Student: The antibody covers a patch of strands and loops on the molybdopterin synthase sulfur carrier subunit, where hydrophobic side chains lie among acidic and polar ones.

The target sequence is: MDDLGSDIKAVKIKLLFFGSLAESMGEREIEVVLSKGTTISQLLDRFQLSDIVNNGVKVAINGEIIQNHGEIIADSSEVAFLPPFSGG

The starting Fv is: VH: QVELVQSGAEVKKPGESLKISCKGSGYDFNENLVGWVRQAPGKGLEWMGIIIPGYDLIRYSPSFQGQVTISADKSISTAYLQWSSLKASDTAMYYCATSLSGDKLLQYWGQGTLVTVSS VL: DIALTQPASVSGSPGQSITISCTGTSSDIGGGYSVSWYQQHPGKAPKLMIYDNSKRPSGVSNRFSGSKSGNTASLTISGLQAEDEADYYCSSRGGGGPDRVFGGGTKLTVL

Computed backbone of the complex, before any changes:
């Protein structure tokens, strides 16, 4: 039982960093706790990822690339940051 | 012109293995998801899982975790759905589908592969 | 664990408008998750008709419109035609979780 098991106002998610982002972040995967109702945009702002996403890094929720960053992040989501392939 | 071409219909017995394929063309196979959708005879659509081939990023629907294997061969732009031991309840139509740029979920669909598993 | 609830069938006459509902909960459709709609004719693969609640892909008639209010998404087909007779599925995230599901499907009959 974690400390947030009785707090229905929080969600726990994984952030996954691919390619060069894993090196920059120092981790391939981290777990974070967010307030329930946190949007993708708010997550990007909190982790200072808005600029790299604006410059071509894709965001995927459970493998689905999401264009609408106003979408709420659900509990147990896997949020992947996918940098462009070669040449980019 | 985006195209997804699936392997042909299969008639199998319970306990046999099977690997069906979905070959994509006319788009960037590596950067776009391939989703797998099941439809049992006379029933509705069910999400099975997805892969983004270039990242080898695979996610299964909870109902199908451990029941199938999703994979891809990037060199031939082909995604796969694989069973190690088929059951009669695996009898269904299986579709692959993709979304370009990620904004139109499952916009392009393959023609389907009918899998029949019976004694 | 969430079901997206659709009526099993709806019907209408040529030229009429009909609406197909897709009802979830405040934790999914009501919580801000986008809805897509698929049309499936017998023996054919599904076709994407509506994405992101209300947007139409290129090549989809403006007779098809989507909307969302509260916990319910709606697909409206105006000016019904015989070729609209098909099964229709909604899809969204389910159960307040991150995975997508399909609704149970609605058979549209054009009388």
């Amino acid at each position: 039982m974690d400390d947030l098991g009785s707090d229905i106002k929080a969600v726990k998610i994984k952030l996954l960093f691919f390619g060069s982002l894993a090196e920059s972040m120092g981790e391939r995967e981290i777990e974070v706790v967010l307030s329930k109702g946190t949007t993708i945009s708010q997550l990007l702002d909190r982790f200072q990822l808005s600029d790299i996403v604006n410059n071509g890094v894709k965001v995927a929720i459970n493998g689905e690339i999401i264009q609408n960053h106003g979408e709420i992040i659900a509990d147990s989501s896997e949020v992947a940051f996918l940098p462009p392939f070669s040449g980019g | 012109q985006v195209e997804l071409v699936q392997s042909g219909a299969e008639v199998k017995k319970p306990g046999e293995s099977l690997k069906i394929s979905c070959k994509g063309s006319g788009y960037d196979f590596n950067e776009n998801l391939v989703g797998w959708v099941r439809q049992a005879p006379g029933k509705g659509l069910e999400w099975m899982g997805i892969i983004i081939p270039g990242y080898d990023l695979i996610r299964y629907s909870p109902s199908f975790q451990g029941q199938v294997t999703i994979s891809a061969d990037k060199s031939i732009s082909t995604a796969y759905l694989q069973w190690s031991s088929l059951k009669a309840s695996d009898t269904a139509m299986y579709y692959c589908a993709t979304s370009l740029s990620g904004d139109k979920l499952l916009q392009y669909w393959g023609q389907g592969t009918l899998v029949t598993v019976s004694s | 664990d969430i079901a997206l609830t659709q009526p099993a069938s709806v019907s209408g006459s040529p030229g009429q408008s009909i609406t197909i509902s897709c009802t979830g909960t405040s934790s999914d459709i009501g919580g801000g998750y986008s809805v897509s709609w698929y049309q499936q004719h017998p023996g054919k693969a599904p076709k994407l008709m509506i994405y992101d609640n209300s947007k139409r892909p290129s090549g989809v008639s403006n007779r098809f419109s989507g909307s969302k209010s509260g916990n319910t998404a709606s697909l409206t087909i105006s000016g019904l035609q015989a070729e609209d007779e098909a099964d229709y599925y909604c899809s969204s995230r389910g159960g307040g979780g991150p995975d997508r599901v399909f609704g149970g499907g609605t058979k549209l009959t054009v009388l």

Tutor: Both the structures and the effect of each change come from computational prediction, not measurement. H: and L: mark the antibody's heavy and light chains, target residues have no prefix, and numbering is sequential along each chain. Each trial is compared with the parent sequence, meaning the best design so far.

Student: The first trial is H:L105P in CDR-H3, where leucine rests against E64. What does proline do?

Tutor: It is computed to be about neutral, so the parent sequence stays. Proline only grazes E64, which suggests that close packing here contributes little.

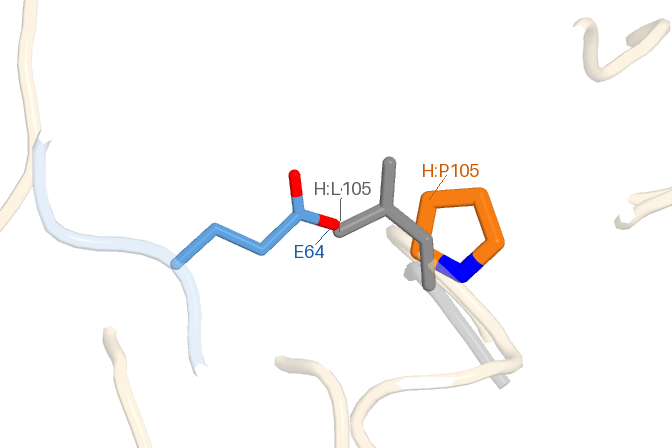
H:L105P beside E64, with the old side chain in gray, the new one in orange and the target residue in blue. Dashes in these pictures mark polar contacts in a single prediction; a bond that most other predictions lack is treated as absent in the text.

Student: In CDR-L3, L:R93 lies against I61 and forms a salt bridge with E71. What about L:R93H?

Tutor: That is computed to be strongly unfavorable, and the antibody can no longer be placed reliably on the target. Histidine is shorter and mostly uncharged, so it probably cannot replace the salt bridge.

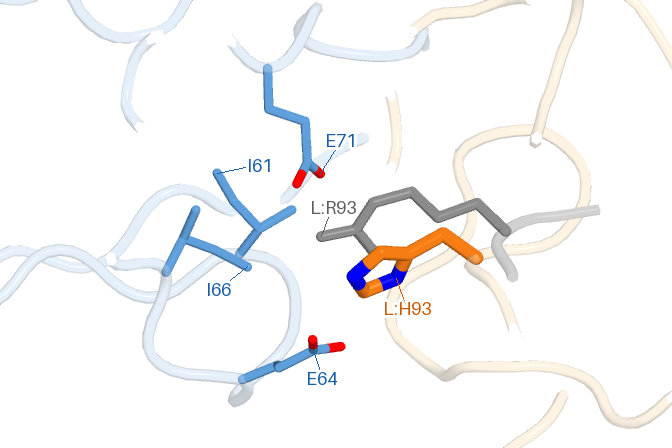
L:R93H laid onto the earlier design's pose, with I61, E64, I66 and E71.

Student: L:R100, in the same loop, packs against E64 and pairs with its charge. How does L:R100H fare?

Tutor: The change is computed to be unfavorable. Histidine hydrogen-bonds to E64, but the salt bridge goes, as do the contact of L:Y33 with I72 and the hydrogen bond from L:D99 to N62. A neutral partner seems to suit this carboxylate less well.

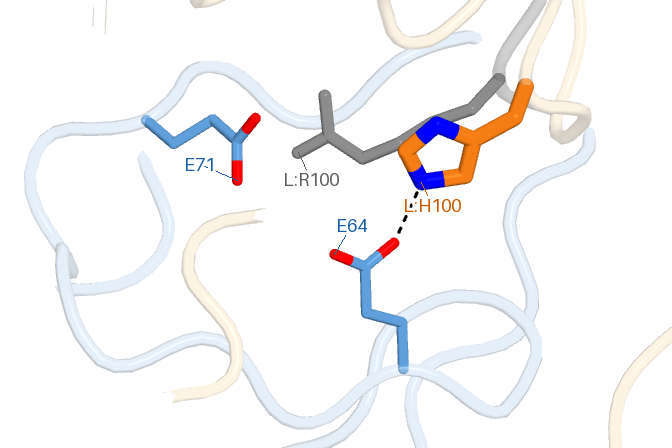
L:R100H with E64 and E71.

Student: L:Y33 in CDR-L1 sits against E71, I72 and A74. What if L:Y33F removes its hydroxyl?

Tutor: Removing it is computed to be favorable, and L:Y33F enters the parent sequence. Phenylalanine keeps the same neighbors, while H:E31 gains a hydrogen bond to the F85 backbone. The ring appears sufficient, and it may be easier to bury without a polar group.

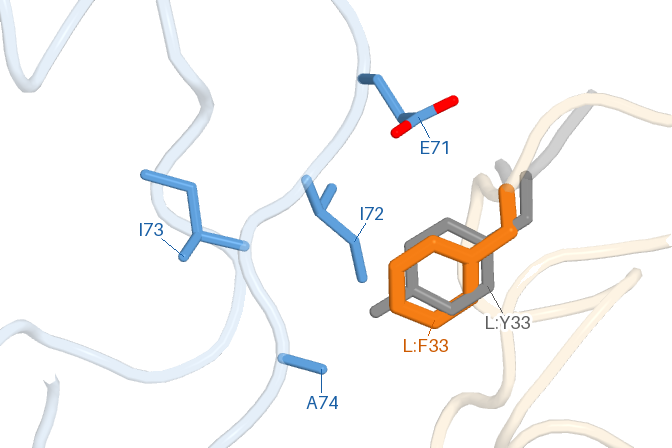
L:Y33F with E71, I72, I73 and A74.

Student: In CDR-H2, H:L57 now touches F18, G63 and L82. What comes of H:L57Y?

Tutor: Tyrosine is computed to be favorable and is carried forward. It packs against L16, F18, N62 and G63 and hydrogen-bonds to E78. Elsewhere, H:L33 meets E64 and H:E31 loses its new hydrogen bond. Tyrosine probably suits this mixed surface, with a ring for the hydrophobic strand residues and a hydroxyl for the acid beside them.

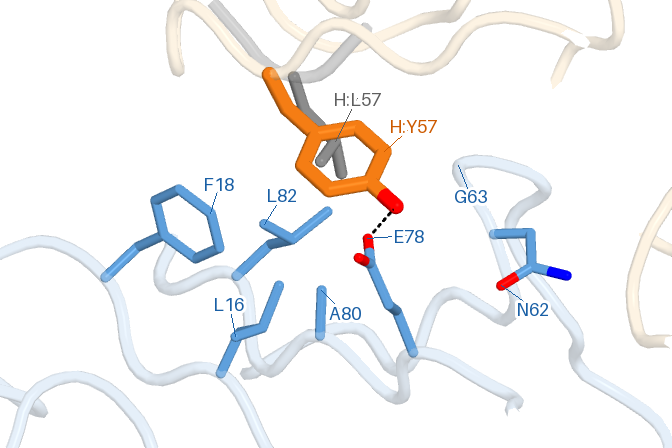
H:L57Y among L16, F18, N62, G63, E78 and L82.

Student: Nearby, H:R59 contacts N62 and forms a salt bridge with E78. What happens with H:R59N?

Tutor: This change is computed to be favorable and joins the parent sequence. Asparagine still meets N62 and now hydrogen-bonds to E78, so a charge is not required here. Perhaps a short amide costs less to hold in place than a long, flexible arginine.

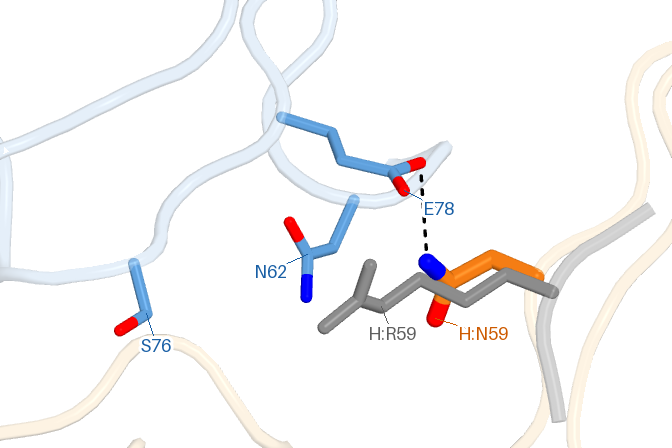
H:R59N with N62, S76 and E78.

Student: H:Y55, also in CDR-H2, lies against F18, L82, P83 and F85 and hydrogen-bonds to the P83 backbone. And H:Y55V?

Tutor: It is computed to be unfavorable by a wide margin. Valine reaches only F18. Although L:D99 regains its bond to N62, H:L33 leaves E64 and L:F33 leaves A74. Valine is likely too small to cover this hydrophobic patch, and it has no hydroxyl to offer the backbone.

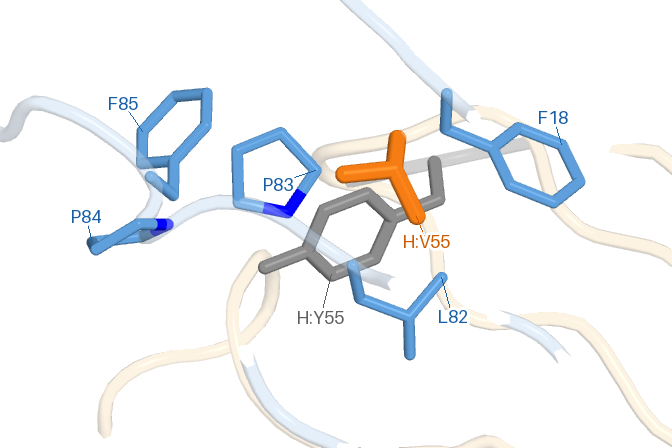
H:Y55V with F18, L82, P83, P84 and F85.

Student: L:R100Y returns to the arginine that forms a salt bridge with E64. How does tyrosine compare?

Tutor: Tyrosine is computed to be highly unfavorable, and no dependable binding arrangement emerges. Together with the histidine result, this suggests that E64 needs the charge and reach of arginine at this position.

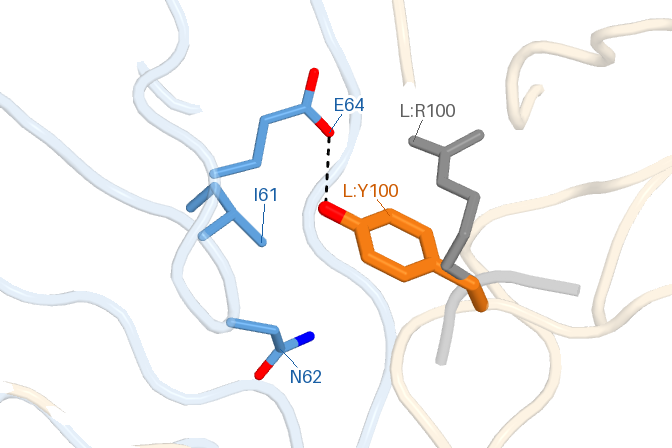
L:R100Y with I61, N62 and E64.

Student: L:G96 in CDR-L3 only brushes A74 and D75. What is the effect of L:G96S?

Tutor: The effect is computed to be favorable, so the parent sequence takes on the serine, which itself just skims A74. Hydrogen bonds appear from the L:G32 backbone to N68 and from L:D99 to N62, while H:E31 loses its salt bridge with K58 and L:F33 its contact with A74. Serine may steady the loop, but its own contacts do not explain the gain.

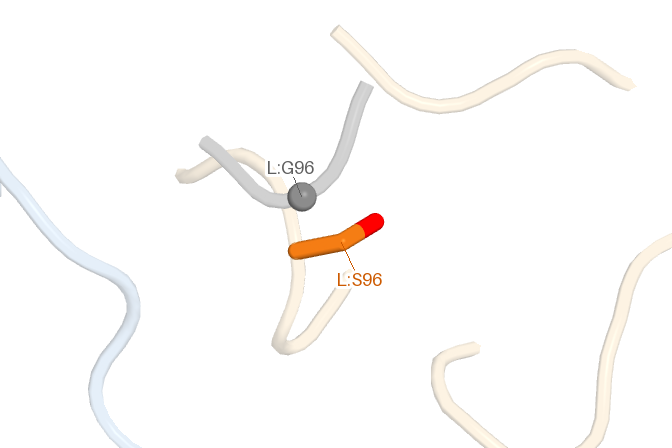
L:G96S, with no target residue close enough to be drawn.

Student: H:Y57 packs against L16, F18, N62 and G63 and hydrogen-bonds to E78. What does H:Y57D do?

Tutor: Aspartate is computed to be very unfavorable, leaving the antibody's placement uncertain. It probably gives up the hydrophobic packing that both leucine and tyrosine supply, and it would put a negative charge near E78.

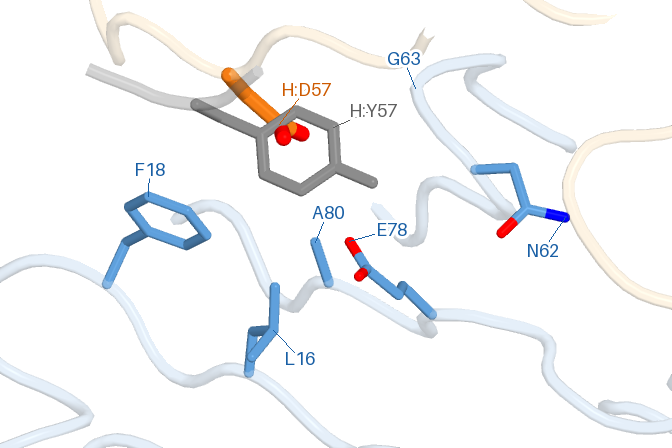
H:Y57D with L16, F18, N62, G63, E78 and A80.

Student: Back in CDR-L3, L:G97 makes only glancing contact with A74. What about L:G97A?

Tutor: The added methyl group is computed to be unfavorable. Alanine finds no lasting target contact, and the bond from the L:G32 backbone to N68 disappears. The loop may need a backbone shape that glycine adopts more easily.

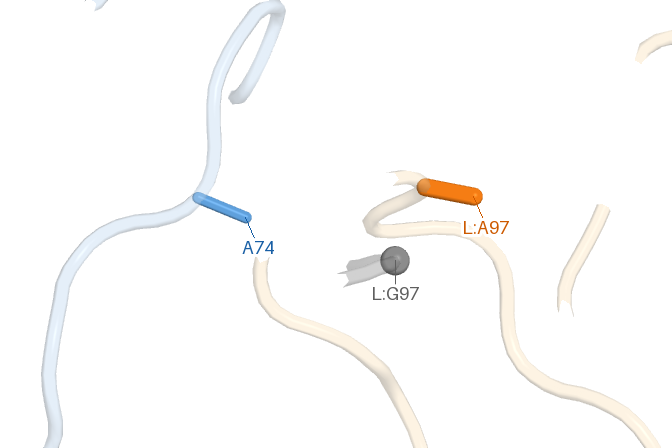
L:G97A near A74.

Student: H:G54 in CDR-H2 is just within reach of F85. How does H:G54V turn out?

Tutor: It is computed to be strongly unfavorable, even though valine packs against F85. H:Y55 also gains contact with P83, and H:Y57 meets A80 and hydrogen-bonds to the G63 backbone. However, H:N30 loses F85, H:I52 loses G63 and H:Y57 loses N62. A branched side chain may distort the loop at a cost that the new contacts cannot repay.

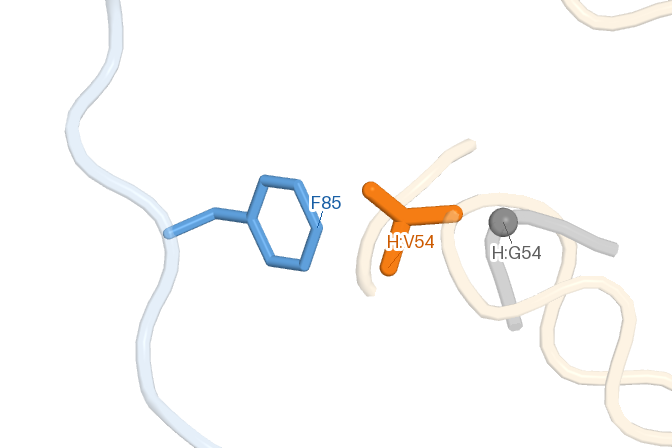
H:G54V beside F85.

Student: L:D99 in CDR-L3 hydrogen-bonds to N62. What follows from L:D99I?

Tutor: This trial is computed to be sharply unfavorable. Isoleucine has no consistent partner on the target, and L:G32 loses its bond to N68. A hydrogen bond from H:N59 to N62 and a restored salt bridge from H:E31 to K58 do not compensate. The position seems to need a polar group that can pair with the N62 amide.

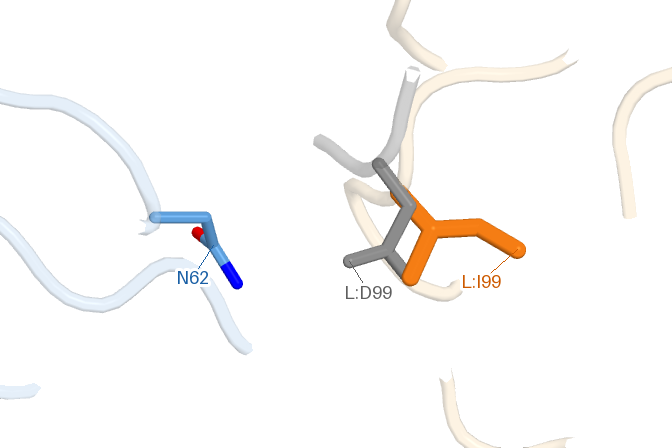
L:D99I with N62.

Student: L:G97W puts a large ring on the glycine that skims A74. What is the result?

Tutor: Tryptophan is computed to be highly unfavorable, with no trustworthy model of the complex. Its bulk may crowd the interface, on top of any strain from losing glycine.

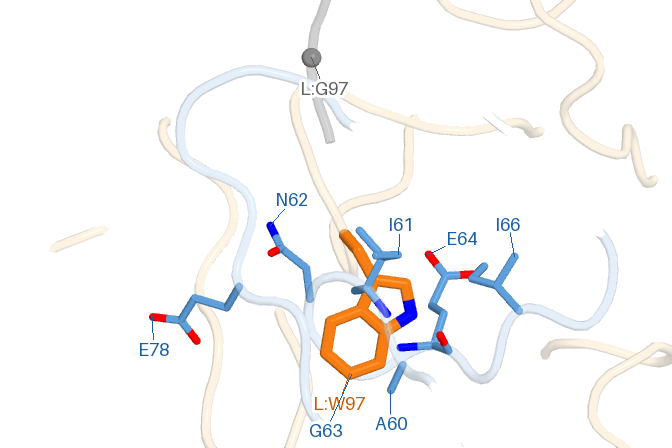
L:G97W laid onto the earlier design's pose, with target residues including I61, N62, E64 and E78.

Student: And L:G97L, at that same glycine on the edge of A74?

Tutor: Leucine is also computed to be very unfavorable, so glycine stays. It hardly reaches A74, and L:G32 loses its bond to N68. In the heavy chain, H:Y55 gains P83, H:I52 loses G63, and H:Y57 trades N62 for A80 and a bond to the G63 backbone. Every replacement tried here does worse than glycine, especially the larger ones, which points to limits on both loop shape and space.

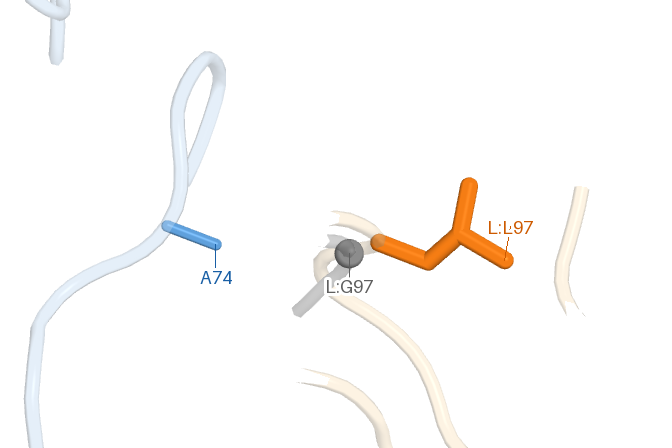
L:G97L near A74.

Student: Which design comes out best overall?

Tutor: The one carrying H:L57Y + H:R59N + L:Y33F + L:G96S. It is computed to be far more favorable than the start, and its interface is predicted with confidence.

Its sequence is: VH: QVELVQSGAEVKKPGESLKISCKGSGYDFNENLVGWVRQAPGKGLEWMGIIIPGYDYINYSPSFQGQVTISADKSISTAYLQWSSLKASDTAMYYCATSLSGDKLLQYWGQGTLVTVSS VL: DIALTQPASVSGSPGQSITISCTGTSSDIGGGFSVSWYQQHPGKAPKLMIYDNSKRPSGVSNRFSGSKSGNTASLTISGLQAEDEADYYCSSRGGSGPDRVFGGGTKLTVL

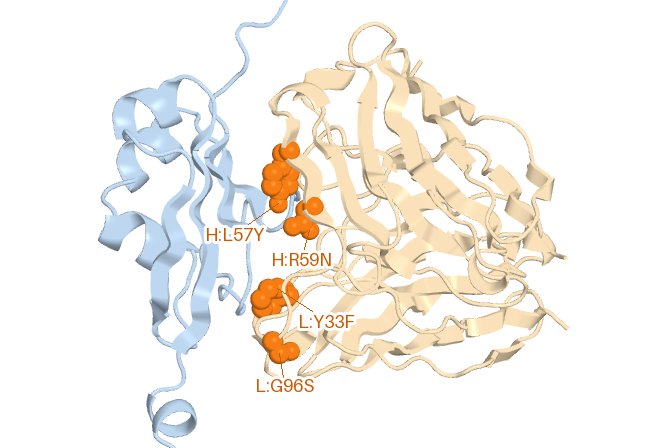
The whole final complex, with the target in pale blue, the binder in pale orange and side chains that differ from the start as orange spheres.

Student: So what does this target want from a binder?

Tutor: The predictions favor tyrosines at H:55 and H:57, covering the hydrophobic surface of L16, F18, L82 and F85 while hydrogen-bonding to the P83 backbone and E78. They also favor arginines at L:93 and L:100, opposite E71 and E64. Not every acid calls for a positive charge, though, since asparagine is preferred to arginine at H:59, beside E78.

Around these positions, they favor phenylalanine at L:33 against E71 and I72, aspartate at L:99 for N62, and serine at L:96, while H:105 accepts either leucine or proline. They argue against shrinking H:Y55, placing an acid at H:57, exchanging the two CDR-L3 arginines for rings, or making L:99 hydrophobic. H:G54 and L:G97 are best left as glycines, because the side chains tried there are predicted to weaken binding even when they add contacts.